The target is human Barrier-to-autointegration factor-like protein.

Target sequence: MDNMSPRLRAFLSEPIGEKDVCWVDGISHELAINLVTKGINKAYILLGQFLLMHKNEAEFQRWLICCFGATECEAQQTSHCLKEWCACFL

Starting antibody Fv, with each chain numbered sequentially: VH: QVQLVQSGAEVKKPGASVKVSCKAFGYTFTDYYMHWVRQAPGQGLEWVGWIYPYDGKTNYAQKFQGRVTMTRDTSISTAYMELSRLRSDDTAVYYCARILSASSGMIGIGYWGQGTMVTVSS VL: DIQMTQSPSSVSASVGDRVTIACRASQSVYGYLNWYQQRPGKAPQLLIYAADSLQSGVPSRFSGSGSGTDFTLTINSLQPEDFATYYCQQSFGRHRTFGGGTKLEIK

Co-folded model of the target and the binder:
Amino acid sequence: MDNMSPRLRAFLSEPIGEKDVCWVDGISHELAINLVTKGINKAYILLGQFLLMHKNEAEFQRWLICCFGATECEAQQTSHCLKEWCACFL
Amino acid sequence: QVQLVQSGAEVKKPGASVKVSCKAFGYTFTDYYMHWVRQAPGQGLEWVGWIYPYDGKTNYAQKFQGRVTMTRDTSISTAYMELSRLRSDDTAVYYCARILSASSGMIGIGYWGQGTMVTVSS
Amino acid sequence: DIQMTQSPSSVSASVGDRVTIACRASQSVYGYLNWYQQRPGKAPQLLIYAADSLQSGVPSRFSGSGSGTDFTLTINSLQPEDFATYYCQQSFGRHRTFGGGTKLEIK
């Protein structure tokens, strides 16, 4: 049985393009509000930050939690989603 | 093709509860947020809340907090909305409606059920 | 919650006319604004999502514009089937909210 969440599967099924930040698995509506309010409205912006941090999941997670109020679960899901996307497309 | 089929009209007395069902066809039920929206006779649309069938998480409009409960049964692809302590001003058509895209709840509502008339008569 | 104000509440127009309907949010909803059409006795139907994107099957005479707090739905060259009530709805906030509706009537 495939344990991949529906959002993760959908996100990995195609290129990132101009997808809104809320497309990224782990980004709840509450977290998306905080991100968009601070100018992070596109999935590629999150990917860019993840890449700037050299795909360091722990550092990326701390940044999401500290600056945008992500829960630990949300931060873990988000970094996993971006890591898996990088593995599929880069 | 995507289709949402709701339960039939209900007549209730004040103080009672009503549970409206919404059966989904033509798509993977757990992938998409399900919204509930109501419309009193001659009035505009009013958002009640959403449920995410994958994990059962809900979000209710403040007006309905404490009176509405949204649930789902994934084995039969059916969402439910229960409204308790009914009042005459709860008389409305209640719609279930699926979000346009699987990705998030920040996008428009794409597909609507036929509506269920709930009449609360004093 | 984010309050949505539509104007006008009703408009009377003739087939072939161009009509604009305004929607204003009490705070920025960025581009997370949707438009719905509701014909009498029917469920609403999505016309426009993300402020300016036409839903599949919607005629090109419909267009949306705006961002932030001020949004407009435009219907060019009205057809008989366009006489309906139109609602804006924001999907940015924690709770969704609809505008009060604009009833478009035949003159």

All structures and outcomes here are computed rather than measured, so real binding may differ.

What happens if we begin with heavy Tyr54Asn in CDR-H2 and light Gly93Leu in CDR-L3?

Result: The ranking hardly moves, and the starting design remains our reference. Asn54 only grazes target Pro6, where the tyrosine was packed, and position 93 loses its backbone hydrogen bond to target His29. New contacts from heavy Ser103 and Ser104 to target Cys22 may compensate.

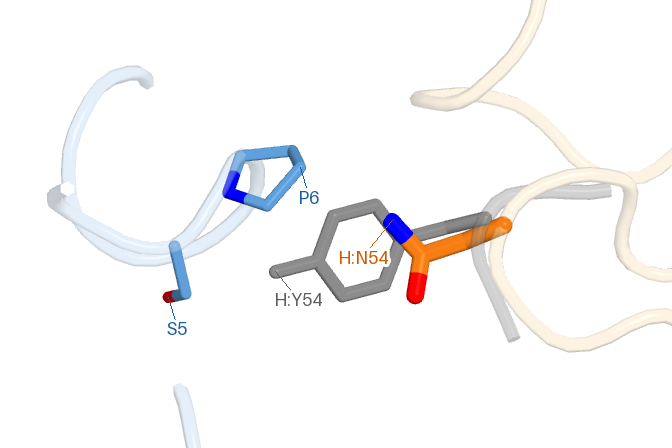
Heavy Tyr54Asn beside target Ser5 and Pro6, with the old side chain gray, the new one orange and target residues blue. Dashes in these pictures mark polar contacts in a single prediction; only those that persist from model to model count as bonds in the text.

How does CDR-L3 respond to light Phe92Ile and Arg94Leu?

Result: The modelled interface deteriorates sharply, so both are dropped. Phe92 lay against target Ile33 and Val36, and Arg94 formed a salt bridge with target Glu30. The variant cannot be placed reliably, perhaps because it lacks the ring, the charge or both.

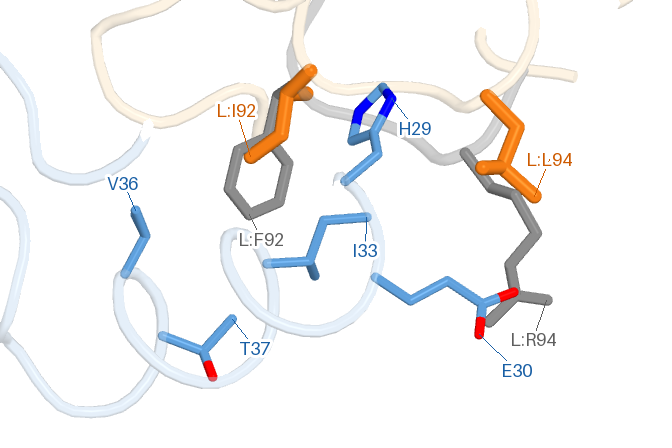
Light Phe92Ile and Arg94Leu with target His29, Glu30, Ile33 and Val36.

What about heavy Gly105Phe in CDR-H3, together with light Arg94Lys?

Result: This design ranks far higher and becomes the reference. Where glycine merely brushed target His29, the phenyl ring rests on target Cys22, Ser28, His29 and Ala32. Lys94 loses the arginine's salt bridge in this model, so the added packing is the likelier cause, though the step does not separate the two replacements.

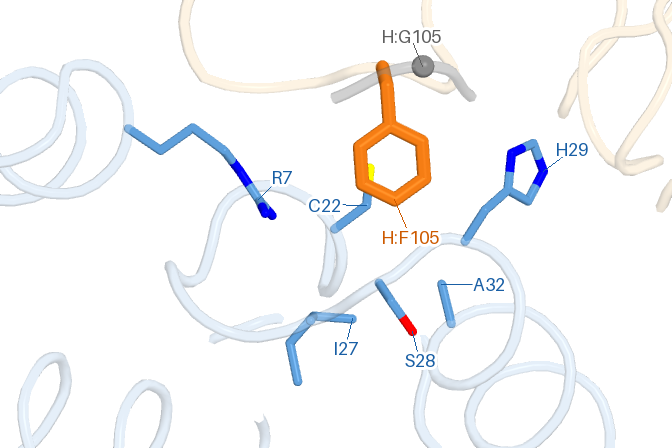
Heavy Gly105Phe with target Cys22, Ser28, His29 and Ala32.

Where do heavy Ser103Leu in CDR-H3 and light Tyr30Met in CDR-L1 take us?

Result: Much lower in the ranking, and neither is kept. Ser103 skimmed target Arg7, Ala10 and Cys22, while Tyr30 leaned on target Val36. Leucine may crowd the loop, or flexible methionine may be a poor substitute for a ring, but there is no dependable bound structure to consult.

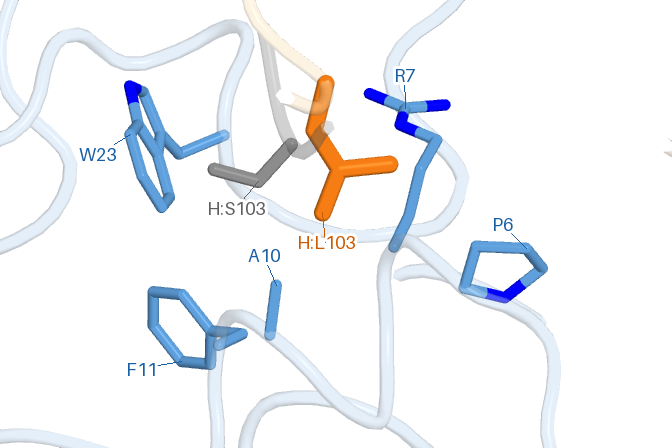
Heavy Ser103Leu with target Arg7, Ala10 and Trp23.

What would you expect from heavy Asp31Trp alone, in CDR-H1?

Result: The modelled interface deteriorates, and aspartate stays. Tryptophan packs against target Pro6 and Arg9 but cannot reproduce the aspartate's salt bridge to Arg9, suggesting that charge matters more here than bulk. Light Tyr32 also loses a hydrogen bond to target Asp20.

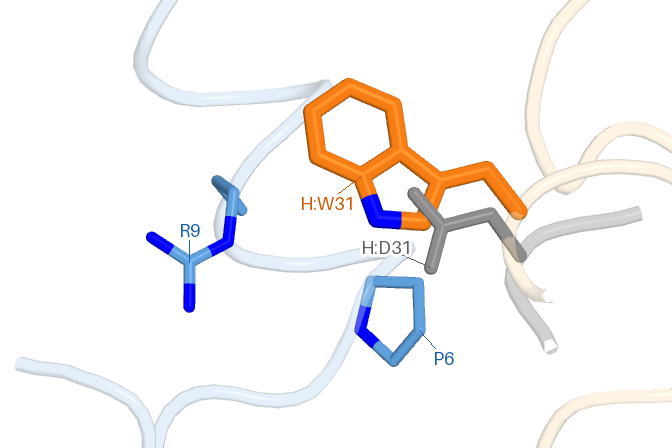
Heavy Asp31Trp with target Pro6 and Arg9.

How do heavy Ser101His and Ser103Ala fare in CDR-H3?

Result: The pair ranks higher and is carried forward. Ser101 had packed against target Trp23, whereas His101 makes no lasting contact in this model. Ala103 now meets that tryptophan, and its methyl group plausibly suits the indole ring better than a polar serine does.

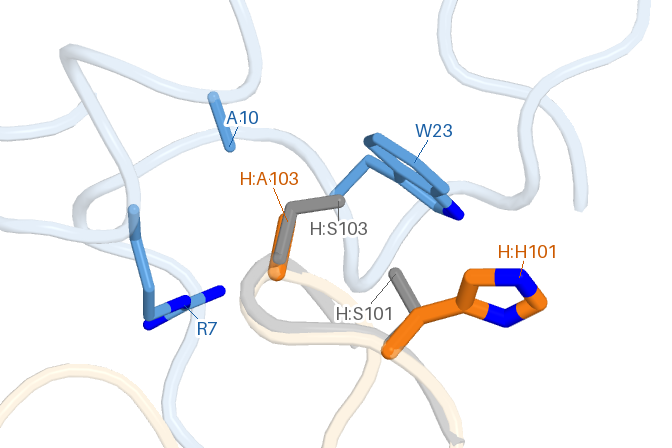
Heavy Ser103Ala and Ser101His with target Arg7, Ala10 and Trp23.

What follows from heavy Ala102Val and Gly108Ala in CDR-H3, plus light His95Asp in CDR-L3?

Result: The modelled interface improves slightly, and all three join the reference. Ala102 scarcely reached target Arg7, while branched Val102 finds nonpolar partners in target Pro6 and Ala10. Heavy 108 and light 95 have no stable target contact before or after, although they could influence loop shape. Heavy Ile107 also takes over from Phe105 against target Cys22.

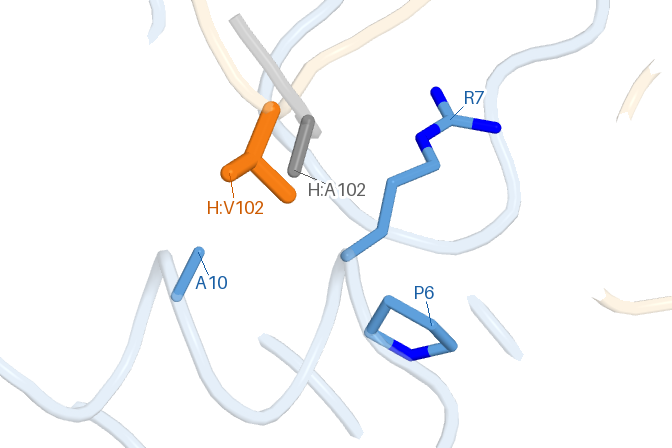
Heavy Ala102Val with target Pro6, Arg7 and Ala10.

Which way does a step with light Tyr30Thr and Gly93Gln go?

Result: It ranks far lower and is discarded. Tyr30 spanned target Val36 and Thr37, but the shorter threonine reaches only Val36. Gln93 gives up the backbone hydrogen bond to target His29. Light Tyr32 loses its hydrogen bond to target Asp20 and light Phe92 leaves Val36, so the whole aromatic cluster seems disturbed.

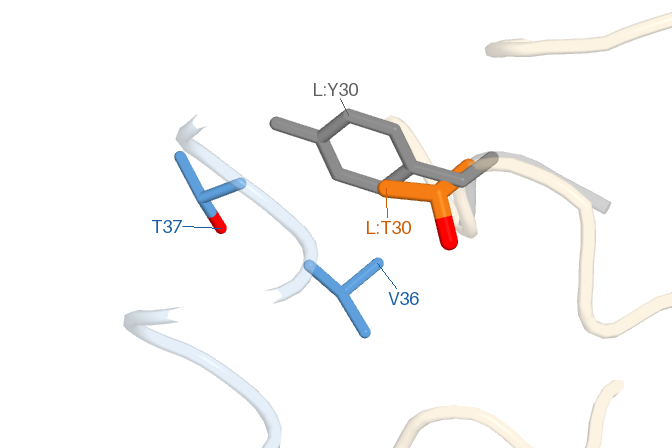
Light Tyr30Thr with target Val36 and Thr37.

What if heavy Asp31Val and Tyr54Phe accompany light Phe92Trp?

Result: The modelled interface deteriorates greatly, leaving the reference in place. Trp92 keeps the phenylalanine's contacts and adds target Thr37. Val31 and Phe54 still touch target Pro6, but the former loses the salt bridge to target Arg9 and the latter the contact with target Ser5. The missing charge echoes heavy Asp31Trp, though any of the three could contribute.

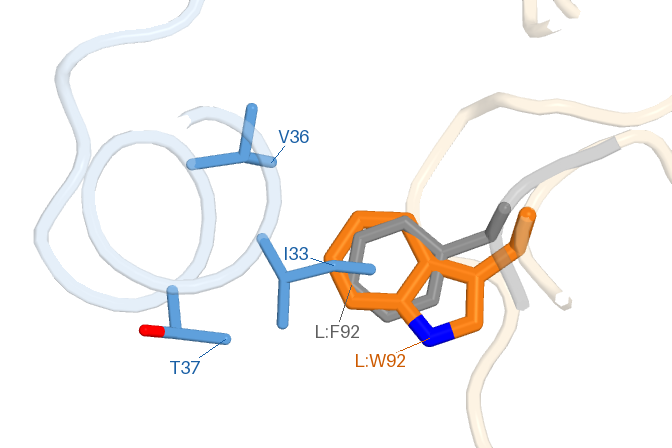
Light Phe92Trp with target Ile33, Val36 and Thr37.

How would you rank heavy Ala103Ser combined with Phe105Arg?

Result: It ranks far below the reference and is set aside. Ala103 sat against target Cys22 and Trp23, and Phe105 against target Ser28 and His29. No convincing arrangement emerges for the variant, which is consistent with this surface preferring nonpolar partners to a hydroxyl and a charge.

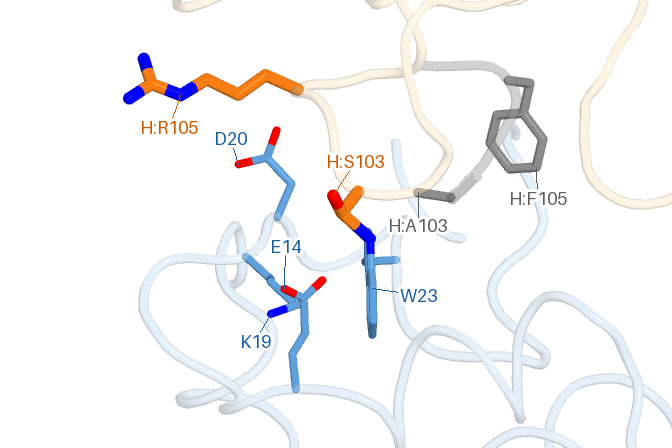
Heavy Ala103Ser and Phe105Arg, the old binder overlaid on the new pose, with target Glu14, Lys19, Asp20 and Trp23.

What do heavy Val102Leu, heavy Ser104Tyr and light Lys94Leu do together?

Result: The design ranks lower, so none is adopted. Leu102 holds target Ala10 but lets go of Pro6. Tyr104 gains packing and a hydrogen bond with target Trp23, apparently displacing heavy Ala103 and His101, which both touch it in the reference. Lys94 has by now recovered the salt bridge to target Glu30, and leucine, though it packs there, cannot pair with the charge.

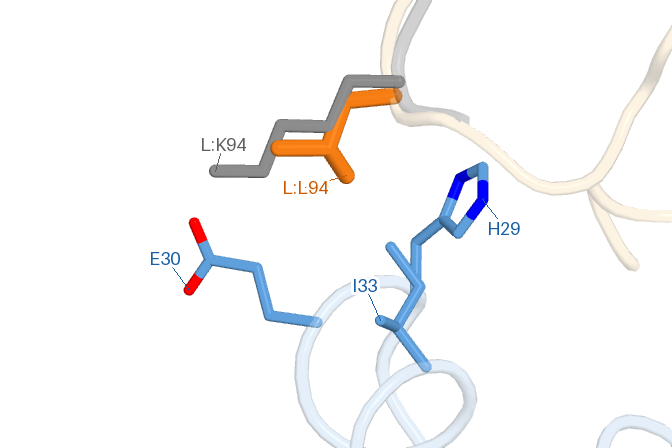
Light Lys94Leu with target His29, Glu30 and Ile33.

And heavy His101Thr with Ile107Val, both in CDR-H3?

Result: The two designs rank about level, and the reference stands. Threonine meets target Trp23 as histidine did, while the shorter valine nearly loses target Cys22. Heavy Met106 shifts from Cys22 onto target Ala32 and Ile33, suggesting that the loop can absorb these replacements.

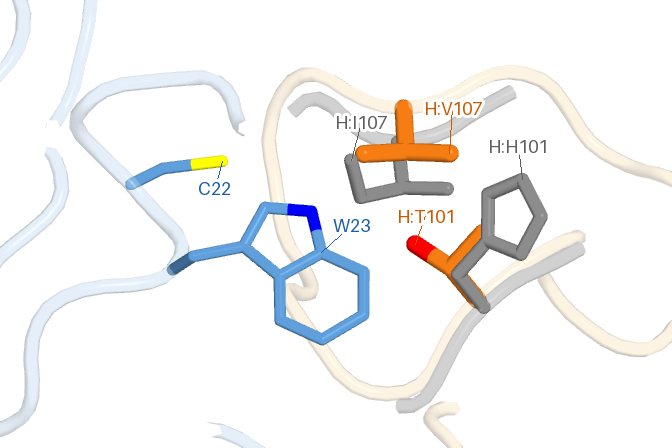
Heavy His101Thr and Ile107Val with target Cys22 and Trp23.

What does light Gly93Ser do by itself?

Result: The modelled interface improves, and serine enters the reference. The glycine's backbone hydrogen bond to target His29 disappears, while neighbouring light Lys94 settles against that histidine. The same exchange occurred in the step containing Gly93Gln, so the contacts alone do not explain the gain.

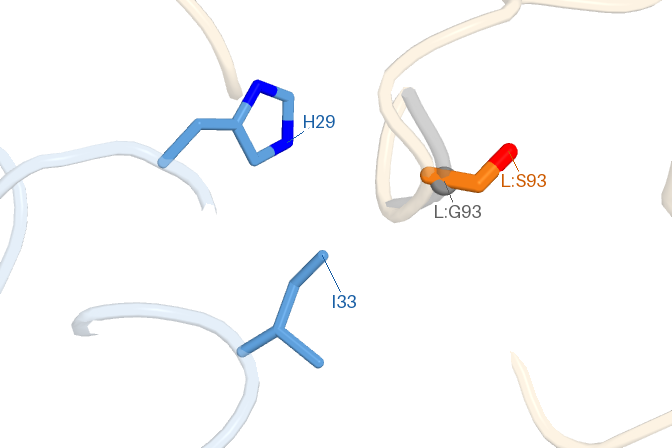
Light Gly93Ser with target His29 and Ile33.

How does heavy Val102Leu behave when paired with light Lys94His?

Result: This pair ranks lower and is not retained. Leu102 again keeps target Ala10 and loses Pro6. His94 stays against target His29 but offers target Glu30 a hydrogen bond in place of a salt bridge, as expected of a mostly neutral side chain. Either loss could be responsible.

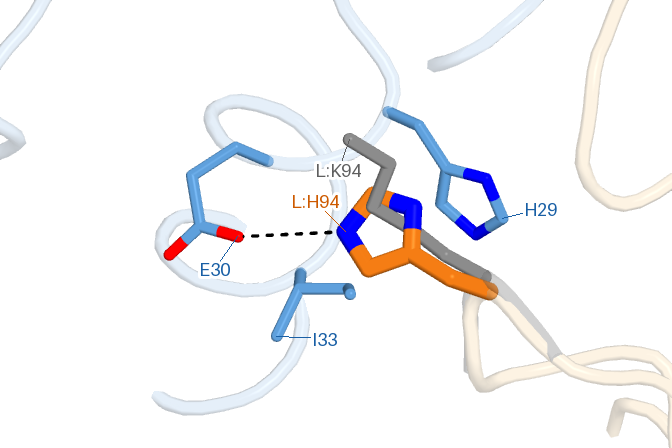
Light Lys94His with target His29, Glu30 and Ile33.

The best design therefore carries heavy Ser101His, Ala102Val, Ser103Ala, Gly105Phe and Gly108Ala, with light Gly93Ser, Arg94Lys and His95Asp. It ranks far higher than the start, and its interface is predicted with confidence.

Final sequence: VH: QVQLVQSGAEVKKPGASVKVSCKAFGYTFTDYYMHWVRQAPGQGLEWVGWIYPYDGKTNYAQKFQGRVTMTRDTSISTAYMELSRLRSDDTAVYYCARILHVASFMIAIGYWGQGTMVTVSS VL: DIQMTQSPSSVSASVGDRVTIACRASQSVYGYLNWYQQRPGKAPQLLIYAADSLQSGVPSRFSGSGSGTDFTLTINSLQPEDFATYYCQQSFSKDRTFGGGTKLEIK

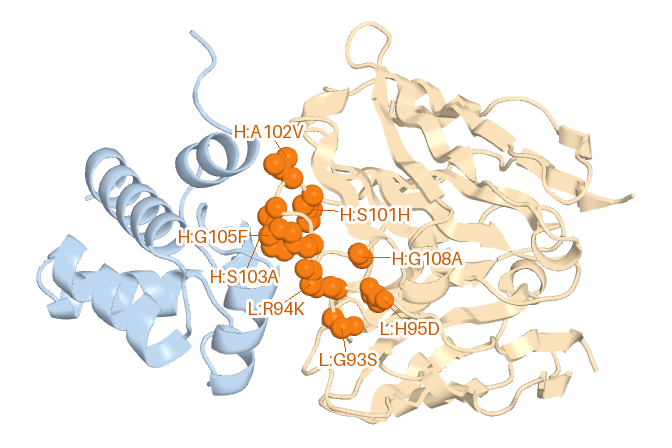
The whole final complex, with the target pale blue, the binder pale orange and side chains that differ from the start as orange spheres.

What, then, does this target want? The predictions favor a largely nonpolar CDR-H3: phenylalanine at heavy 105 against target Ser28 and His29, valine at heavy 102 against target Pro6 and Ala10, a small alanine at heavy 103 beside target Trp23, and heavy Met106 and Ile107 over target Cys22. In the light chain they favor aromatic Tyr30, Tyr32 and Phe92 around target Val36, with serine at 93. Two charge pairs complete the site, heavy Asp31 with target Arg9 and light Lys94 with target Glu30.

The predictions argue against removing those charges, giving up the rings at heavy 105 or light 30 and 92, or adding further bulk at heavy 102 to 104. Except at heavy 31, these cautions rest on replacements made in combination.